# Nanobody mutations against a HalOD1 domain

The target is the HalOD1 output domain-containing protein from Salinigranum halophilum.

Target sequence: MPLADHPAPSETALTTTWREERLEVDPATNTYRARCRADEVVSTAVVLTVAALRDCAPTDLPPLLTAVDPDALAGLVTHESTTAMTTFVYADCTVTVRSTGDVSVTPARRP

Starting nanobody (both chains are numbered sequentially): QVQLQESGGGLVQAGGSLTLSCAVSGLTFSNAAIGWFRQAPGKEREFVAAIRWSDGSTYYTDSVKGRFTISRDNAKNTVFLQMNSLKPEDTAVYYCAALVKNIDPGTRTLEVNFYWGQGTQVTVSS

All structures here are computed, and every gain, loss or tie in binding is a prediction rather than a measurement.

## Asn31Arg and Val112Leu

In the nanobody's CDR1, Asn31 grazes target Glu11 and Thr59. In CDR3, Val112 packs against target Ser43 and Thr44 and makes a backbone hydrogen bond to the latter. What happens when they become arginine and leucine?

Computed binding goes up sharply, making this candidate the running best. Leu112 lies against target Ser43 and Val47, while Arg31 finds no lasting contact. Nanobody Lys101 trades a hydrogen bond to the backbone of target Pro58 for a salt bridge with target Glu11. That bridge or leucine's longer reach may help, but neither mutation can be credited alone.

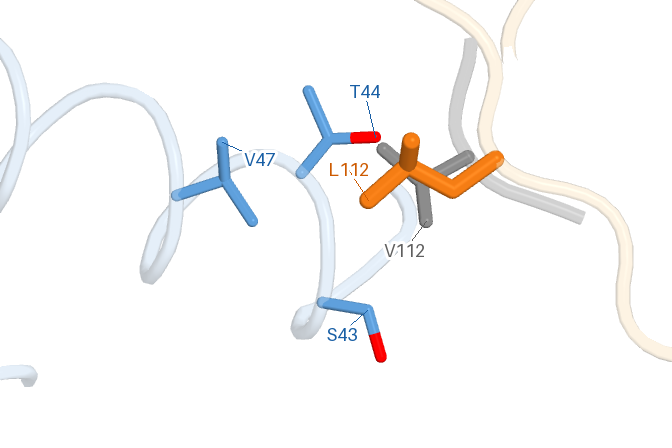
Val112Leu beside target Ser43, Thr44 and Val47, with the old side chain gray, the new one orange and target residues blue. Only one of the repeated predictions is pictured each time, with dashes for its possible hydrogen bonds; the text follows the consensus of the predictions, so the two can differ.

## Thr109Ser and Leu112Val

Thr109 in CDR3 only brushes target Leu14, and Leu112 rests on target Ser43 and Val47. What does shortening both do?

Computed binding goes down steeply, and no reliable pose emerges. Each mutation removes a carbon, which might loosen packing or change the loop's shape, but their effects cannot be separated.

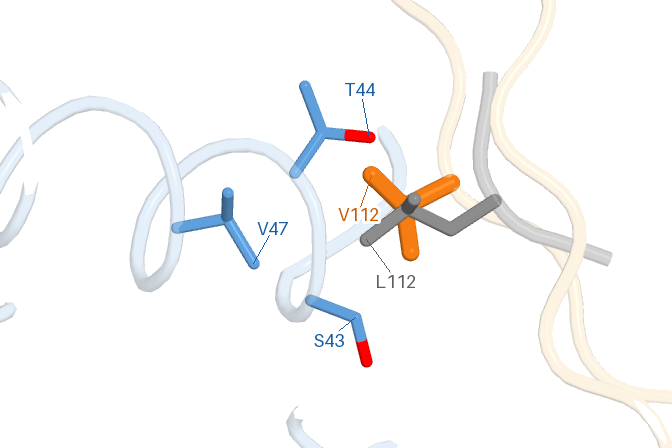
Leu112Val near target Ser43, Thr44 and Val47.

## Ala50Ser and Tyr59Lys

In CDR2, Ala50 scarcely reaches target Leu65, while Tyr59 covers target Pro62, Pro63 and Thr66. How do serine and lysine fare here?

The pair sends computed binding far down, leaving the nanobody's placement uncertain. Aromatic rings stack well against prolines, so losing the tyrosine is a plausible cause, though the serine may contribute.

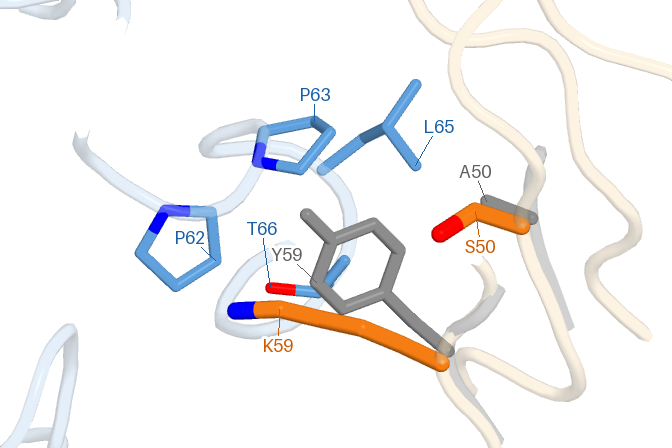
Tyr59Lys and Ala50Ser, laid onto the earlier design's pose, with target Pro62, Pro63, Leu65 and Thr66.

## Leu112Met

Leu112 touches target Ser43 and Val47. How does unbranched methionine compare?

Computed binding goes down. Met112 touches the same two residues, while nanobody Arg31 gains a salt bridge to target Glu11 and nanobody Lys101 stops packing against it. These contacts do not clearly explain the drop, though methionine's flexibility may be a cost.

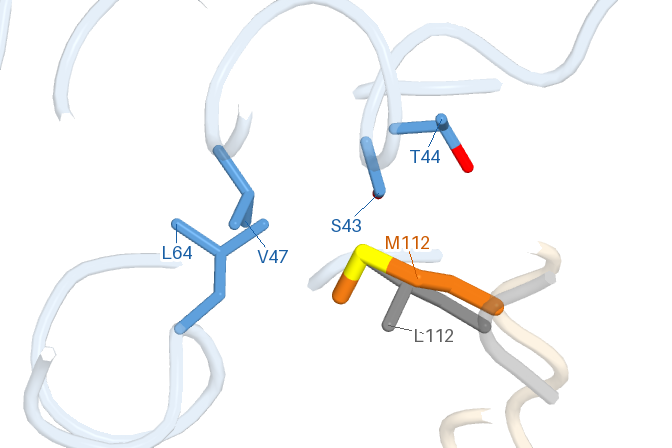
Leu112Met with target Ser43, Thr44, Val47 and Leu64.

## Thr109Ile and Leu112Val

This candidate puts isoleucine at Thr109, which skims target Leu14, and valine at Leu112, which meets target Ser43 and Val47. Which way does the prediction move?

Computed binding goes down heavily, with no dependable pose. Both a smaller and a larger residue at 109 have now fared poorly, but each comes with Val112, so the cause remains open.

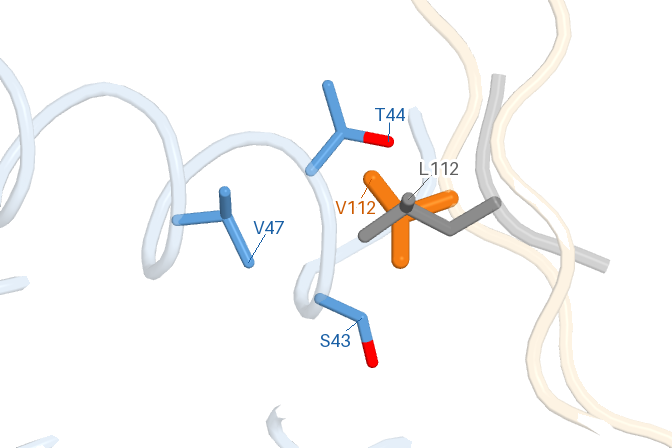
Leu112Val alongside target Ser43, Thr44 and Val47.

## Arg108Lys and Thr109Val

In CDR3, Arg108 leans on target Pro9, and Thr109 lightly touches target Leu14. What follows from swaps that keep the former's charge and the latter's shape?

There is a large drop in computed binding, and the model cannot settle on a complex. Leu112 is intact this time. Perhaps the threonine hydroxyl or the arginine supports the loop's conformation, since their sparse target contacts explain little.

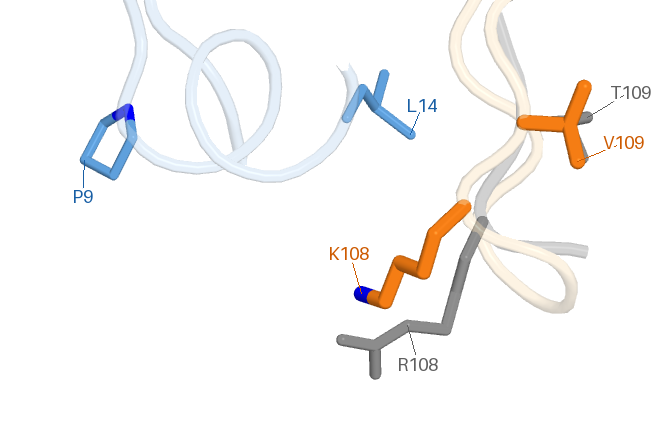
Arg108Lys and Thr109Val with target Pro9 and Leu14.

## Tyr59Met

The nanobody's Tyr59 lies across target Pro62, Pro63 and Thr66. What is the effect of methionine there?

On its own, this mutation takes computed binding far down and leaves no trustworthy pose. Hydrophobicity alone seems insufficient, and the two prolines probably need the broad, flat ring.

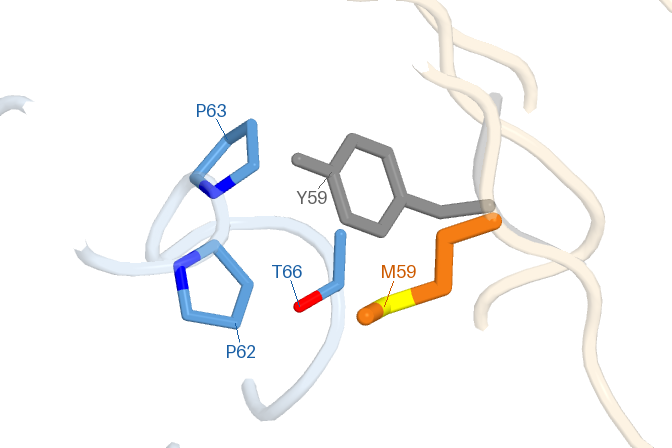
Tyr59Met, laid onto the earlier design's pose, with target Pro62, Pro63 and Thr66.

## Leu112Val and Phe114His

Leu112 contacts target Ser43 and Val47, and its CDR3 neighbor Phe114 contacts target Ser43 and Pro70. What do valine and histidine do together?

Computed binding stays about level, and the running best is kept. Val112 packs against target Ser43, Thr44 and Val47, with a backbone hydrogen bond to Thr44. His114 touches target Pro70 and hydrogen-bonds to target Asp71. Meanwhile, nanobody Leu110 loses its backbone bond to target Thr44, and nanobody Leu99 leaves target Pro63, so gains and losses may cancel. Val112 can be tolerated, which casts more suspicion on the earlier Thr109 mutations.

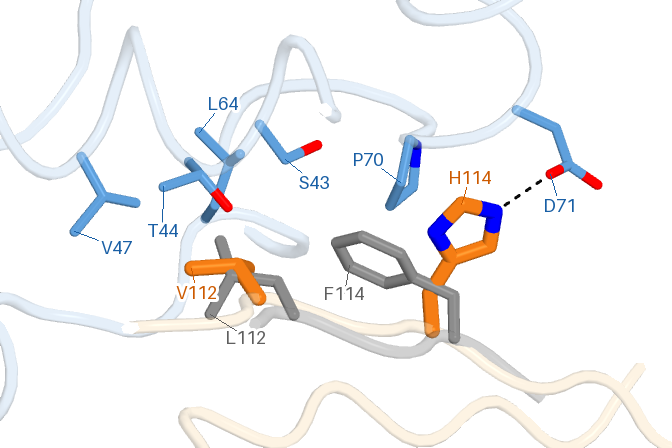
Leu112Val and Phe114His with target Ser43, Thr44, Val47, Leu64, Pro70 and Asp71.

## Phe114Glu

Phe114 sits against target Ser43 and Pro70. How does glutamate do in its place?

Down goes computed binding, by a wide margin, and no convincing pose remains. Glutamate gives up the ring and would bring a negative charge near target Asp71, where repulsion is likely.

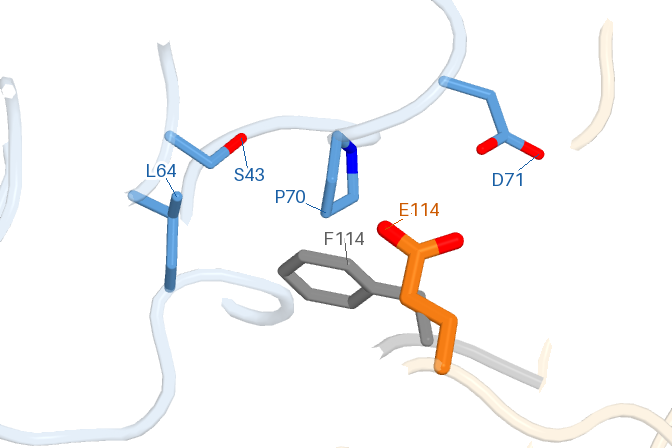
Phe114Glu near target Ser43, Leu64, Pro70 and Asp71.

## Ala50Phe

Ala50 makes only glancing contact with target Leu65. What comes of a much larger hydrophobic side chain?

Computed binding goes down sharply, and the docking becomes uncertain. Nanobody Phe37 and Phe47 already pack against target Leu65, so another ring may have no room.

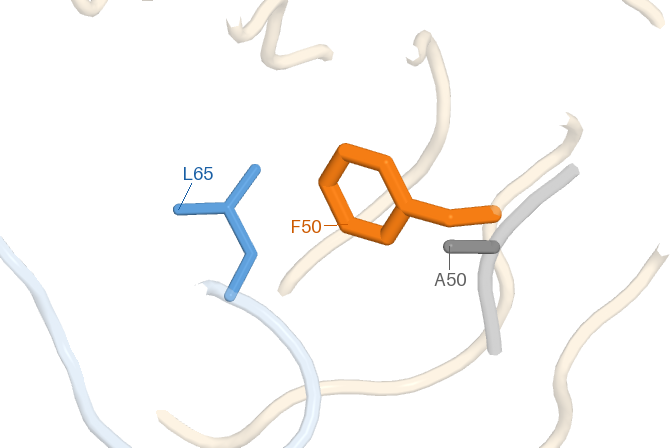
Ala50Phe beside target Leu65.

## Leu110Glu

Leu110 in CDR3 packs against target Leu48 and Pro58, and its backbone hydrogen-bonds to target Thr44. What does an acidic side chain do here?

It drives computed binding far down, with no credible pose. Burying a carboxylate among nonpolar residues would strip away its water and probably offer little in return.

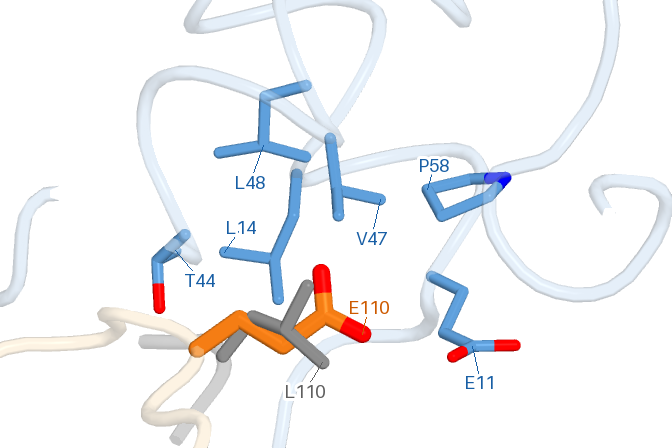
Leu110Glu with target Glu11, Leu14, Thr44, Val47, Leu48 and Pro58.

## Leu110Phe

Phenylalanine keeps position 110 hydrophobic where leucine meets target Leu48 and Pro58. How does this candidate compare?

Again computed binding goes down steeply, and the complex cannot be placed with confidence. Shape appears to matter along with polarity, as a rigid ring may not fit the space that leucine fills.

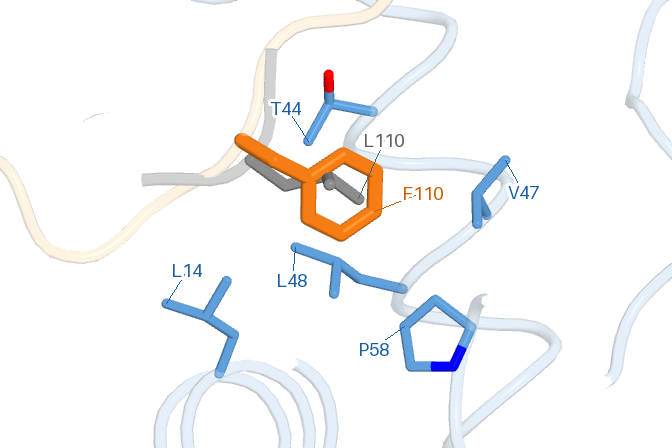
Leu110Phe with target Leu14, Thr44, Val47, Leu48 and Pro58.

## Arg52Glu

Arg52 in CDR2 hydrogen-bonds to the backbone of target Thr59 and Leu61. What happens when its charge is reversed?

Computed binding goes up, and this candidate becomes the running best. Glu52 drops those bonds and packs against target Pro63. Nanobody Arg31 now forms a salt bridge with target Glu11 and both packs against and hydrogen-bonds to target Thr59. Nanobody Lys101 lets go of target Glu11, and nanobody Leu110 loses its backbone bond to target Thr44. Removing one arginine may free the area around target Thr59 for the other, making the benefit indirect.

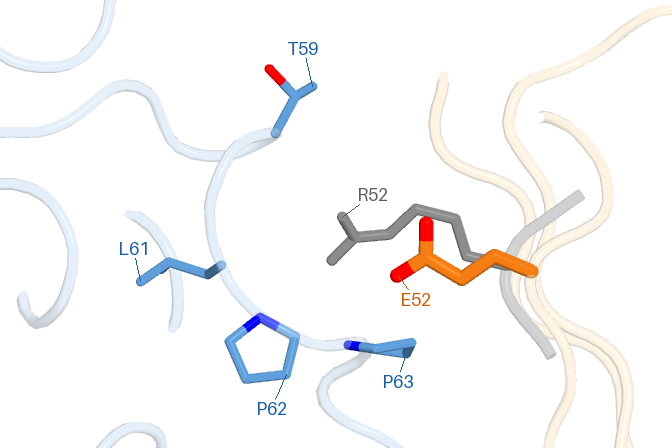
Arg52Glu with target Thr59, Leu61, Pro62 and Pro63.

## Leu99Trp and Thr109Leu

In CDR3, Leu99 touches target Pro63 and Leu65, while Thr109 just reaches target Leu14. What does enlarging both do?

Computed binding goes down by a lot, even though Trp99 spreads over target Val47 and the stretch from Pro62 to Leu65. Leu109 still only grazes target Leu14. The wider contact does not explain the loss, which could reflect crowding by tryptophan or the absence of Thr109.

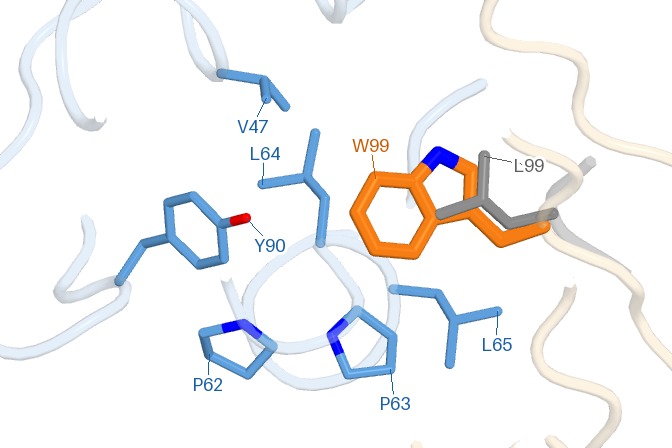
Leu99Trp with target Val47, Pro62, Pro63, Leu64, Leu65 and Tyr90.

## Phe114His

Phe114 still rests on target Ser43 and Pro70. How does histidine fare with Leu112 retained?

The result is a fall in computed binding. His114 keeps target Pro70 and hydrogen-bonds to target Asp71 but leaves target Ser43, while nanobody Leu99 picks up target Leu64. The new bond may not repay the lost nonpolar packing. The earlier tie with histidine has both Val112 and Arg52, so context could matter.

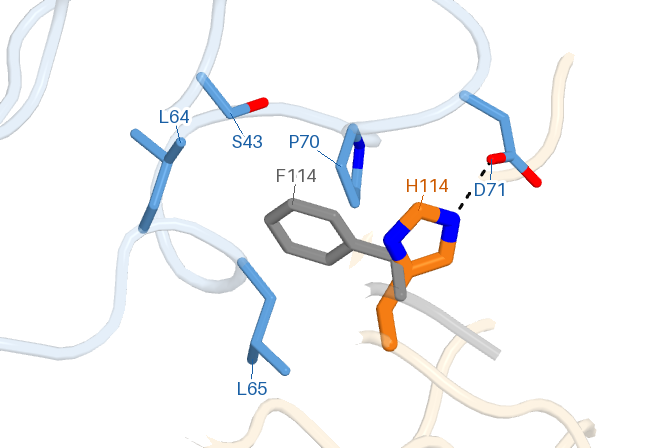
Phe114His with target Ser43, Leu64, Leu65, Pro70 and Asp71.

## Arg31Gly and Leu110Arg

Arg31 pairs with target Glu11 and hydrogen-bonds to target Thr59, while Leu110 nestles against target Thr44, Leu48 and Pro58. What if they become glycine and arginine, respectively?

Computed binding goes far down, and no firm pose is found. Glycine cannot make the salt bridge, and arginine brings bulk and charge to a largely nonpolar site. Either could be responsible.

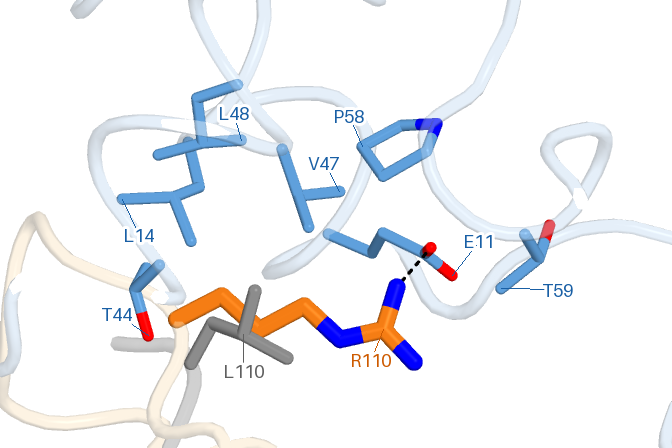
Leu110Arg with target Glu11, Leu14, Thr44, Val47, Leu48, Pro58 and Thr59.

## Tyr59Glu

The nanobody's Tyr59 packs against target Pro62, Pro63 and Thr66. Where does glutamate take the prediction?

It takes computed binding down sharply, without a reliable pose. Like lysine and methionine, glutamate lacks a ring, the likeliest common reason for all three losses.

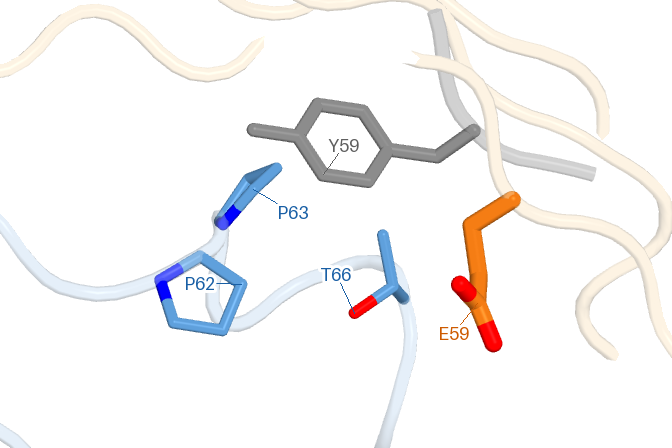
Tyr59Glu near target Pro62, Pro63 and Thr66.

## Leu99Glu

Leu99 lies against target Pro63 and Leu65. What does a negative charge do at this position?

Computed binding goes up, giving a new running best. Glu99 packs against target Pro63, Leu64 and Leu65 and hydrogen-bonds to the backbone of both leucines. Nanobody Ile103 also gains contact with target Thr59. Despite its nonpolar side chains, this target loop offers backbone NH groups, which probably suit a carboxylate.

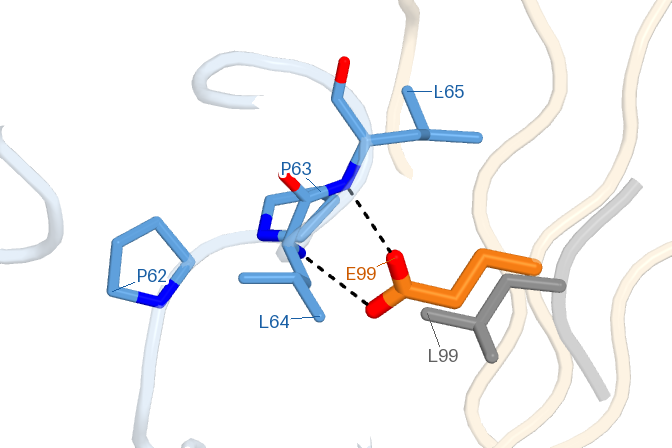
Leu99Glu with target Pro62, Pro63, Leu64 and Leu65.

## Glu99Met

Glu99 touches target Pro63, Leu64 and Leu65 and bonds to the backbone of the last two. How does methionine, similar in length, compare?

Computed binding goes down, so Glu99 stays. Met99 touches the same three residues without the hydrogen bonds, and nanobody Lys101 and Ile103 stop packing against target Thr59. This suggests that glutamate's advantage lies in its polar tip.

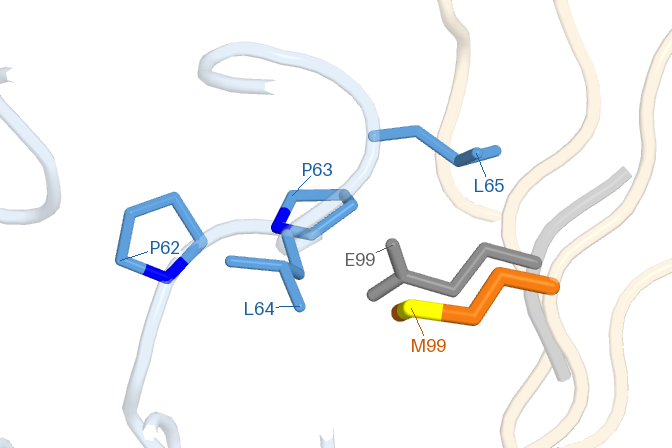
Glu99Met with target Pro62, Pro63, Leu64 and Leu65.

## The final design and the target's preferences

The best design overall carries Asn31Arg, Arg52Glu, Leu99Glu and Val112Leu. Its computed binding is far above that of the start, and its interface is predicted with confidence.

Final nanobody: QVQLQESGGGLVQAGGSLTLSCAVSGLTFSRAAIGWFRQAPGKEREFVAAIEWSDGSTYYTDSVKGRFTISRDNAKNTVFLQMNSLKPEDTAVYYCAAEVKNIDPGTRTLELNFYWGQGTQVTVSS

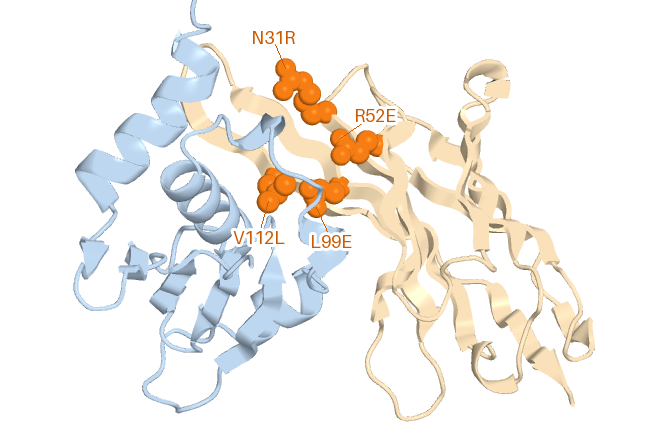
The final complex, with the target pale blue, the nanobody pale orange and side chains that differ from the start as orange spheres.

Along the target loop from Pro62 to Thr66, the predictions favor an aromatic ring at nanobody position 59, a small residue at 50 and a glutamate at 99 that bonds to the backbone. They also prefer Glu52 to arginine, with nanobody Arg31 engaging target Glu11 and Thr59.

Against the target helix bearing Ser43, Thr44, Val47 and Leu48, they favor leucine at nanobody 110 and a branched aliphatic residue at 112. Nanobody Phe114 spans target Ser43 and Pro70.

Other nanobody contacts go untested. Phe37 and Phe47 cover target Leu65, Arg45 pairs with target Asp69 and Asp71, and Trp116 hydrogen-bonds to target Asp71. Lys101 and Ile103 flank target Thr59, and Ala33 meets target Pro63.

On the nanobody, the predictions argue against losing the ring at 59, adding bulk at 50, placing charge or a ring at 110, or putting an acid at 114. They also favor keeping Thr109, since every candidate that replaces it fares much worse, although each carries a second mutation.